The target is a DUF6998 domain-containing protein from the Bacillus cereus group.

Target sequence: MLSEEDYDNMTVAEGLEHYSRLMKMFRKKGVIRTNMLVGDMGEYIAVEHYNATSSLPNLRLVEIGAKDIDAISDTNERYSIKASSGSATGIFKGLNPPNSNLPEGKKFEYAIVVLFNDDMKLRAIYEFDWQSFLEVKLWSNTHTAWYINISEKSKRKSKIIYER

Starting nanobody, numbered sequentially like the target: QVQLQESGGGLVQAGGSLRLSCAASGYSIDDFAMGWYRQAPGKEREFVAAIIFWDVTSYADSVKGRFTISRDNAKNTVYLQMNSLKPEDTAVYYCAARLYGERGFYYWGQGTQVTVSS

The predicted pose of the binder on its target:
């Protein structure tokens, strides 16, 4: 068993590796019946990847509980970051439903979609500007909200930031 | 403080290959986004490649397909394999490290010269 000191001395990379292995084991044993939550991991790796890549803007995560956005660039562009272990994201809140007569105000300048494989390793990162997001978003009747599904069609509307 | 020492530079003919190494000391490279930058005479330092945890990599467009960044955590070392070198790749190459969670603050090595002759 690892001690508290062992955990305190762990690198982020070591911790993520242990976390991924535990989630895989829980899924294999049936403890987790739904998809694993990858949201925080997706936000973290997207921000670190952008910040390591000179041609991309530097991002910082916003405070927990902020509405509708997850990160802000040094030039104050607003980013929504969604992650998935499949091809479909979680929902984007605060948007008008289909056929609404209400004006749709811009909620963010960019959406980032982070995909993980079954081993909880990074598979891809895609960026959609607001217009491209509006073109690719799909309605979920079950969740009564919009989401993105990554397909060959929607990828053509994105900037490909990373693919394994 | 992490200290970075580059090696492996030299003179090479166009079309040739070199492998740069960056040995880190003082801290584990596991805590850092690691990268390579270069600066040609009279030009600004430019991004070449980066690697973060899970070996997620990124590259400048000018080097994609020719250069490969990698790391060996056991040796606390980052590498840049440079293939199909062009005279335009002539520069001083710098290893850089940024602690995860920090923005825009890098520790730098002293650099190693790469010269590609035609």
């Amino acid at each position: 068993m690892l001690s508290e000191e062992d955990y305190d001395n762990m690198t982020v990379a070591e911790g993520l590796e242990h976390y991924s292995r535990l989630m895989k084991m829980f899924r294999k044993k049936g403890v987790i019946r739904t998809n694993m939550l990858v949201g925080d991991m997706g936000e973290y790796i997207a921000v670190e990847h952008y910040n390591a890549t000179s041609s991309l803007p530097n991002l910082r995560l916003v405070e927990i509980g902020a509405k509708d956005i997850d990160a802000i660039s040094d030039t104050n562009e607003r980013y929504s970051i969604k992650a998935s272990s499949g091809s479909a994201t979680g929902i984007f809140k605060g948007l008008n439903p289909p056929n609404s007569n209400l004006p749709e105000g811009k909620k963010f300048e960019y959406a980032i979609v982070v995909l993980f494989n079954d081993d909880m390793k990074l598979r891809a990162i895609y960026e959609f500007d607001w217009q491209s997001f509006l073109e690719v978003k799909l309605w979920s009747n079950t969740h009564t909200a919009w989401y993105i599904n990554i397909s060959e069609k929607s990828k053509r509307k994105s900037k490909i930031i990373y693919e394994r | 403080q992490v200290q970075l020492q580059e090696s492996g530079g030299g003179l090479v003919q166009a079309g040739g290959s070199l492998r740069l190494s960056c040995a880190a000391s003082g801290y584990s490279i596991d805590d850092f986004a690691m990268g390579w930058y270069r600066q040609a005479p009279g030009k600004e330092r430019e991004f070449v490649a980066a690697i973060i945890f899970w070996d997620v990599t990124s590259y400048a467009d000018s080097v994609k397909g020719r250069f490969t960044i990698s790391r060996d955590n056991a040796k606390n070392t980052v590498y840049l394999q440079m293939n199909s070198l062009k005279p335009e790749d002539t520069a001083v190459y710098y290893c850089a490290a940024r602690l995860y969670g920090e923005r825009g603050f890098y520790y730098w090595g002293q650099g190693t010269q790469v010269t590609v002759s035609s």

All structures and binding effects described here are inferred by computation, and none has been measured.

## Candidate 1

What does p.Asp31Trp in CDR1 do to the starting nanobody, the first parent?

Result: The mutation is disfavored by the calculation. The binder's Asp31 rests against Thr11 in a target loop, whereas the tryptophan variant cannot be placed reliably. A bulky ring may suit this spot less than a small acid does.

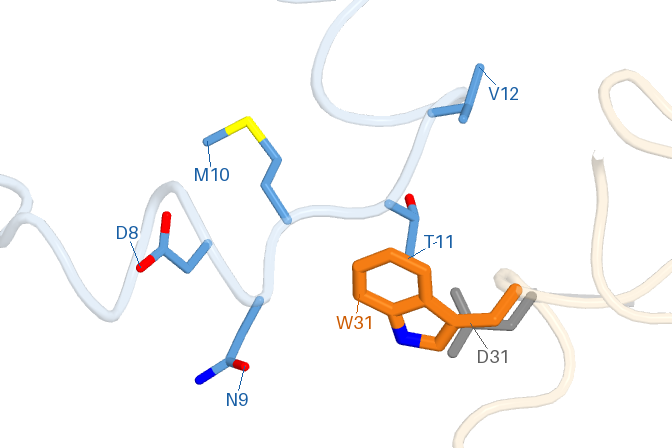
The p.Asp31Trp site near target Asn9, Met10, Thr11 and Val12, with the old side chain gray, the new one orange and target residues blue. Only one of the repeated predictions is pictured each time, with dashes for its possible hydrogen bonds; a bond that most other predictions lack is treated as absent in the text.

## Candidate 2

How does p.Ala33Pro in CDR1 compare with the parent?

Result: By the model, it is far less likely to bind. The binder's Ala33 only grazes target Ala52, yet proline leaves the binding geometry uncertain. Proline restricts the backbone and lacks an amide hydrogen, so it may distort the nanobody itself.

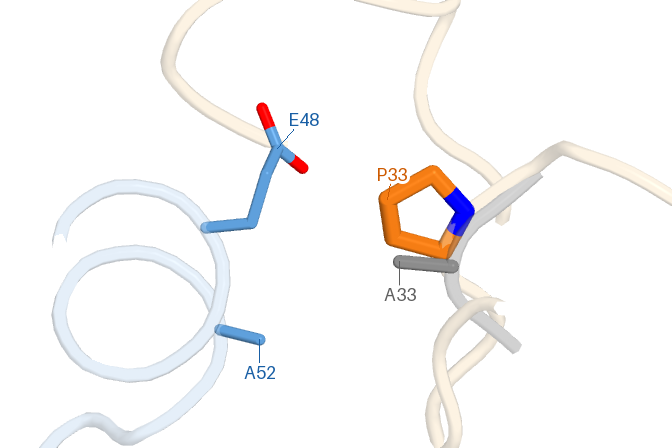
The p.Ala33Pro site with target Glu48 and Ala52.

## Candidate 3

What follows from p.Ser58Gly/p.Arg98Lys/p.Gly101Asn, spanning CDR2 and CDR3?

Result: The calculation favors this candidate, which becomes the parent. Lys98 keeps arginine's salt bridge to target Glu48 and its packing on Asn51, and also reaches Ala52. Asn101 retains glycine's backbone hydrogen bond to Glu48 while gaining a hydrogen bond to target Tyr44, as suits a polar amide. Gly58 gives up serine's hydrogen bond to target Thr53.

Elsewhere, the binder's framework Tyr37 now hydrogen-bonds to target Ser54, and its Phe105 meets target Ala52. These gains plausibly outweigh the loss, but no single mutation can be credited.

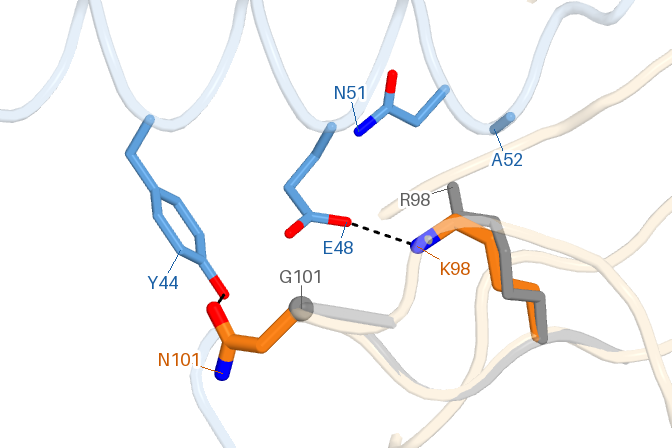
The p.Arg98Lys/p.Gly101Asn sites with target Tyr44, Glu48, Asn51 and Ala52.

## Candidate 4

What is the effect of p.Val56Ile in CDR2?

Result: The model makes this candidate more likely to bind, and Ile56 is carried forward. Both valine and isoleucine lie against target His49, Leu122 and Tyr162, contributed by a helix, a loop and a strand. Isoleucine's extra carbon probably fills this largely nonpolar patch more closely.

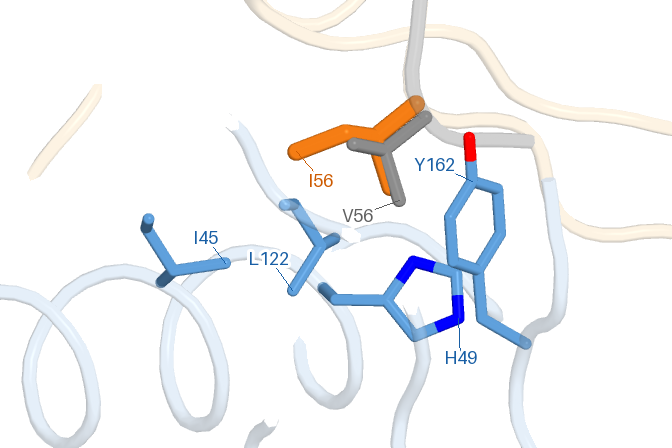
The p.Val56Ile site with target Ile45, His49, Leu122 and Tyr162.

## Candidate 5

How does p.Arg103Ser in CDR3 fare?

Result: Predicted binding is essentially unchanged, so the parent stays. The binder's Arg103 forms a salt bridge with target Asp74 and a hydrogen bond to the backbone of Leu59, but also sits near the like-charged Arg60. Serine only brushes target Asn51 and Asn58. The lost attraction and relieved repulsion may roughly cancel.

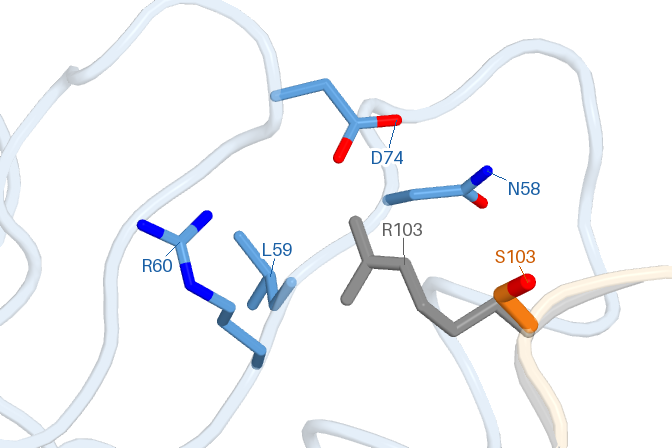
The p.Arg103Ser site with target Asn58, Leu59, Arg60 and Asp74.

## Candidate 6

What happens with p.Thr57Ala/p.Arg103Ser/p.Gly104Thr, in CDR2 and CDR3?

Result: This combination is favored by the calculation and becomes the parent. Ala57, like threonine, merely skims target His49 and Tyr162. Ser103 again sheds arginine's attractions and repulsion, and neither glycine nor threonine at binder position 104 holds a lasting contact.

Since p.Arg103Ser alone is neutral, the gain seems to need at least one of the other mutations. The contacts do not explain it, though threonine might stiffen CDR3.

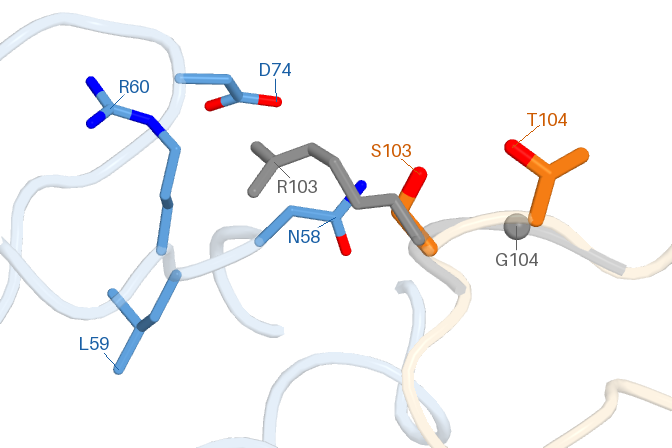
The p.Arg103Ser/p.Gly104Thr sites with target Asn58, Leu59, Arg60 and Asp74.

## Candidate 7

How does the model treat p.Asp31Asn in CDR1?

Result: It finds binding less likely. Aspartate and asparagine both touch target Thr11 lightly, but the binder's Tyr37 loses its packing on target Ser54. The local contacts offer no explanation. With both tryptophan and the similarly sized asparagine disfavored, the negative charge may matter here.

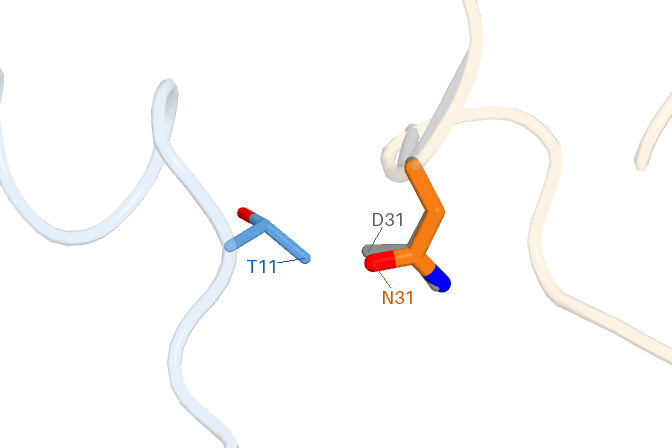
The p.Asp31Asn site with target Thr11.

## Candidate 8

What comes of p.Gly58Leu/p.Tyr59Leu/p.Phe105Glu, in CDR2 and CDR3?

Result: The calculation strongly disfavors the set, and no dependable complex emerges. In the parent, Gly58 grazes target His49 and Thr53, Tyr59 grazes Thr53 and Ser55, and Phe105 rests on Ala52. Leucine may crowd position 58, and glutamate is a poor partner for alanine's methyl group, but the individual effects are unresolved.

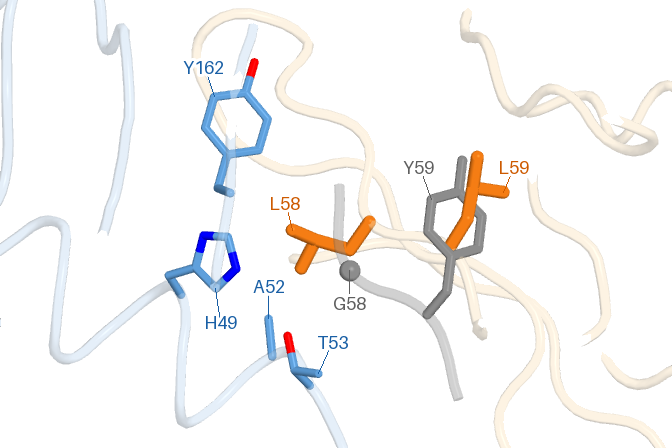
The p.Gly58Leu/p.Tyr59Leu sites with target His49, Ala52, Thr53 and Tyr162.

## Candidate 9

Where does p.Gly58Ser/p.Lys98Gly/p.Glu102Arg, in CDR2 and CDR3, stand against the parent?

Result: Binding is much less likely, by the model, and the nanobody's placement becomes uncertain. Ser58 restores a starting residue, and the parent's Glu102 has no persistent target contact. Suspicion therefore falls on Gly98, which cannot replace lysine's salt bridge to target Glu48 or its reach to Asn51 and Ala52, although this mutation is not tested alone.

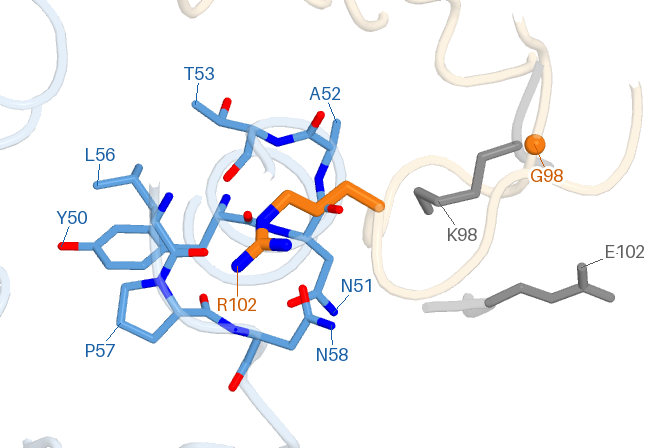
The p.Lys98Gly/p.Glu102Arg sites, overlaid on the parent's pose, with target Tyr50, Asn51, Ala52 and Thr53.

## Candidate 10

What does p.Leu99Lys in CDR3 do?

Result: The calculation has no real preference, and the parent keeps Leu99. Neither side chain engages the target consistently, which may be why a charge can replace a hydrophobic group here.

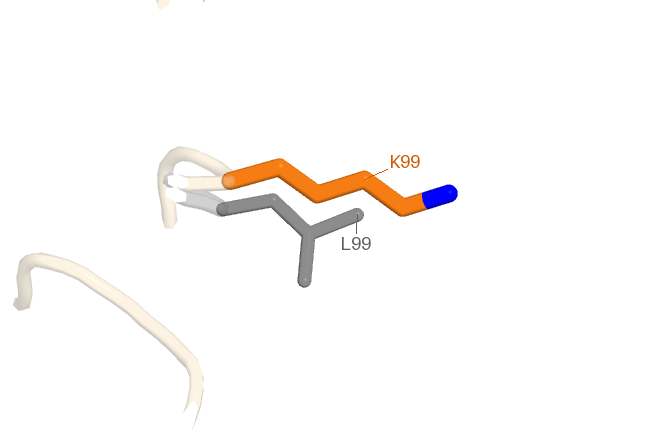
The p.Leu99Lys site, with no target residue close enough to draw.

## Candidate 11

What is the outcome of p.Ile52Leu in CDR2?

Result: This candidate is heavily disfavored by the calculation. Leucine still lies against target Glu48 and His49, as isoleucine does, but the binder's neighboring Phe53 loses its contact with Glu48. The two isomers branch at different carbons, so isoleucine's shape may help seat CDR2 against the target helix.

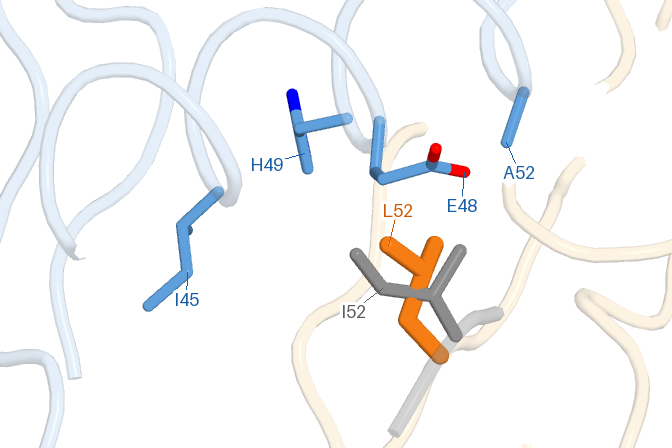
The p.Ile52Leu site with target Ile45, Glu48, His49 and Ala52.

## Candidate 12

How does p.Lys98Leu/p.Asn101Gly/p.Phe105Tyr, all in CDR3, perform?

Result: The model rates it far less likely to bind and finds no trustworthy arrangement. Leucine cannot form Lys98's salt bridge to target Glu48, glycine lacks Asn101's amide for bonding to target Tyr44, and tyrosine adds a hydroxyl to the ring that meets target Ala52. Any could contribute, though losing the charge at position 98 is a feature shared with candidate 9.

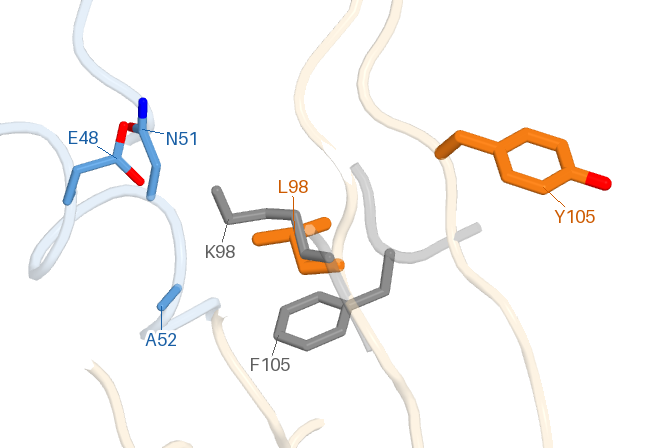
The p.Lys98Leu/p.Phe105Tyr sites, overlaid on the parent's pose, with target Glu48, Asn51 and Ala52.

## Candidate 13

What is predicted for p.Trp54Leu/p.Tyr100His/p.Ser103Gln, across CDR2 and CDR3?

Result: The calculation disfavors it by a wide margin, leaving the complex poorly defined. The parent's Trp54 spreads over target Leu16, Met41, Ile45, Lys121 and Leu122, a mostly hydrophobic surface that leucine probably cannot cover. Histidine also shrinks the Tyr100 ring lying on target Glu48, while glutamine lengthens the lightly engaged Ser103. Losing tryptophan is a plausible but unisolated cause.

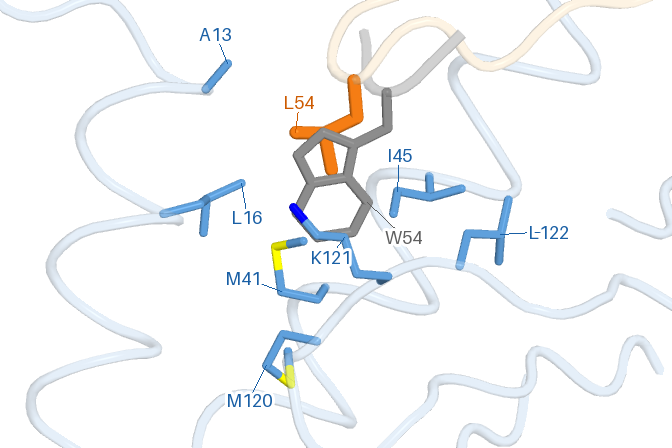
The p.Trp54Leu site with target Leu16, Met41, Ile45, Lys121 and Leu122.

## Candidate 14

How does p.Asp31Asn/p.Ile52Asn/p.Asn101Val, with a mutation in each CDR, compare?

Result: Modelled binding becomes much less likely, and no placement is convincing. Asn31 is already disfavored alone. Asn52 puts a polar amide where isoleucine packs against target Glu48 and His49, and valine's side chain cannot hydrogen-bond to target Tyr44 as Asn101 can. These costs may add together.

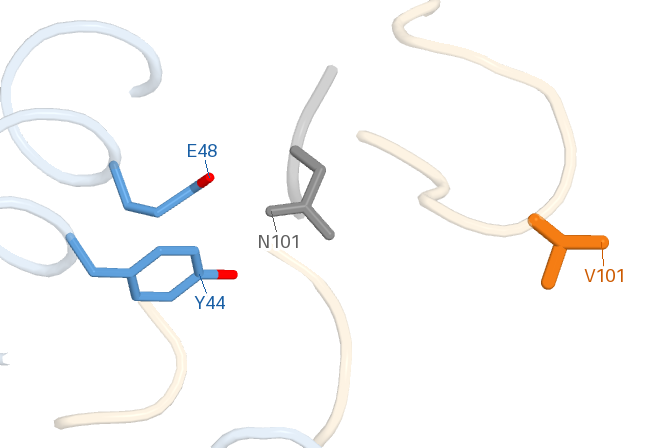
The p.Asn101Val site, overlaid on the parent's pose, with target Tyr44 and Glu48.

## Candidate 15

What follows from p.Met34Leu in CDR1?

Result: The candidate is about as likely to bind as the parent, by the model, and is not kept. Neither residue maintains contact with the target. This position usually faces the nanobody core, where a similar hydrophobic side chain may serve equally well.

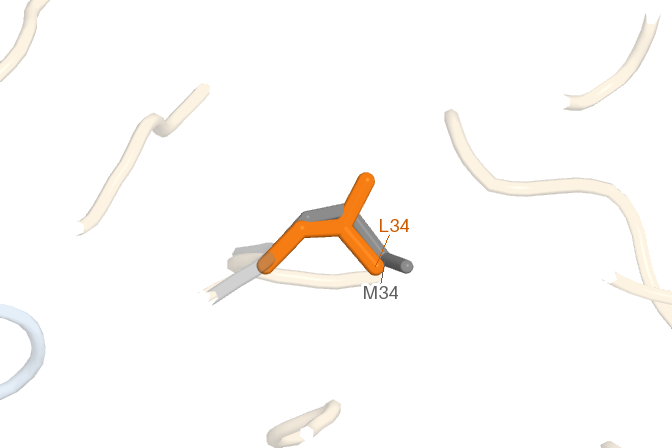
The p.Met34Leu site, with no target residue within drawing range.

## Candidate 16

What happens with p.Ala57Leu/p.Tyr100Arg/p.Asn101Tyr, in CDR2 and CDR3?

Result: It is sharply disfavored by the calculation, with no reliable binding mode. Leucine adds bulk where Ala57 skims target His49 and Tyr162. Arginine could in principle pair with target Glu48, but it removes the Tyr100 ring resting there, and Tyr101 may be too large to reproduce asparagine's bond to target Tyr44. Their separate contributions are unknown.

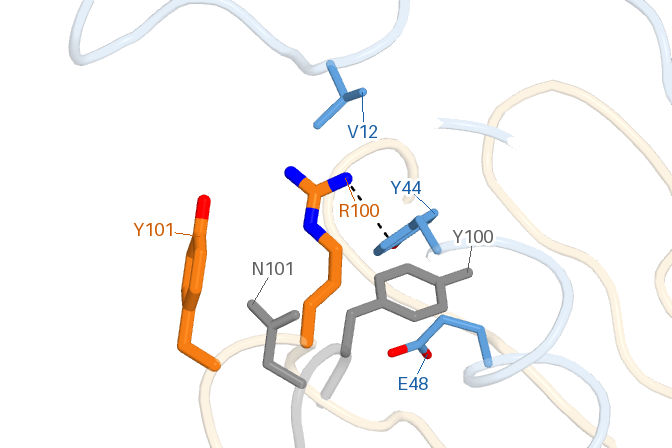
The p.Tyr100Arg/p.Asn101Tyr sites with target Val12, Tyr44 and Glu48.

## Candidate 17

How does p.Asp31Asn/p.Tyr59Trp/p.Asn101Ala, spread over the CDRs, fare?

Result: By the model, binding is far less likely, and the geometry is unresolved. Alongside the disfavored Asn31, tryptophan enlarges a residue that only brushes target Thr53 and Ser55, and alanine removes the amide available to target Tyr44. Every candidate replacing Asn101 does poorly, but each also carries other mutations.

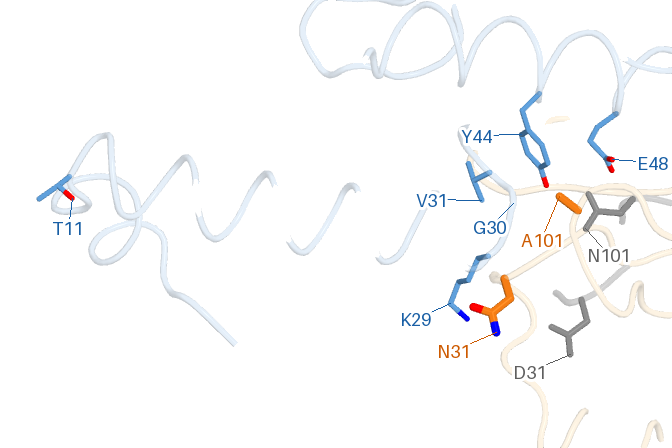
The p.Asp31Asn/p.Asn101Ala sites with target Thr11, Tyr44 and Glu48 among those drawn.

## Candidate 18

What is the effect of p.Phe53Asn in CDR2?

Result: The calculation strongly disfavors it and cannot settle on a complex. The binder's Phe53 nestles among target Val12, Ala13, Leu16, Tyr44, Ile45 and Glu48, all in helices. A small polar amide probably cannot fill this largely hydrophobic site, and here the loss traces to a single mutation.

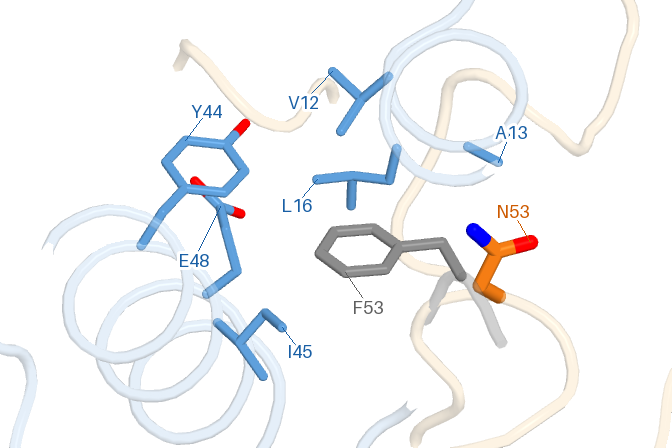
The p.Phe53Asn site, overlaid on the parent's pose, with target Val12, Ala13, Leu16, Tyr44, Ile45 and Glu48.

## The design and its target

Candidate 6 is the best overall, carrying p.Val56Ile/p.Thr57Ala/p.Ser58Gly/p.Arg98Lys/p.Gly101Asn/p.Arg103Ser/p.Gly104Thr. By the model it is far more likely to bind than the starting nanobody, although its interface is predicted with only moderate confidence.

Final sequence: QVQLQESGGGLVQAGGSLRLSCAASGYSIDDFAMGWYRQAPGKEREFVAAIIFWDIAGYADSVKGRFTISRDNAKNTVYLQMNSLKPEDTAVYYCAAKLYNESTFYYWGQGTQVTVSS

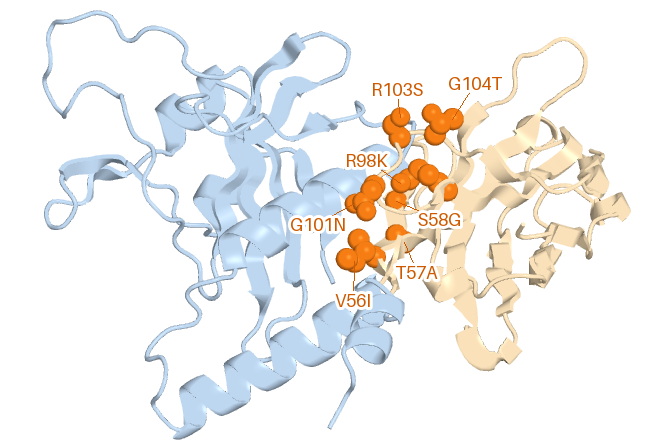
The whole final complex, with the target pale blue, the binder pale orange and side chains that differ from the start shown as orange spheres.

The predictions favor a hydrophobic CDR2: Ile52 against target Glu48 and His49, an aromatic Phe53 and Trp54 over the surface around target Leu16 and Ile45, and Ile56 against target His49, Leu122 and Tyr162. Single mutations support the choices at 52, 53 and 56, while the case for Trp54 rests on its contacts and a combined change.

In CDR3, the favored designs pair a positive residue at 98 with target Glu48, place Asn101 by target Tyr44, and lay the rings of Tyr100 and Phe105 on target Glu48 and Ala52. This evidence comes from grouped mutations. The binder's framework Tyr37 and Phe47 extend the interface to the target loop at Ser54.

Binder positions 34, 99 and 103 tolerate the substitutions tried. The predictions argue against replacing Asp31, putting proline at 33, swapping Ile52 even for leucine, or making position 53 small and polar. More tentatively, they favor keeping both the charge at 98 and the amide at 101.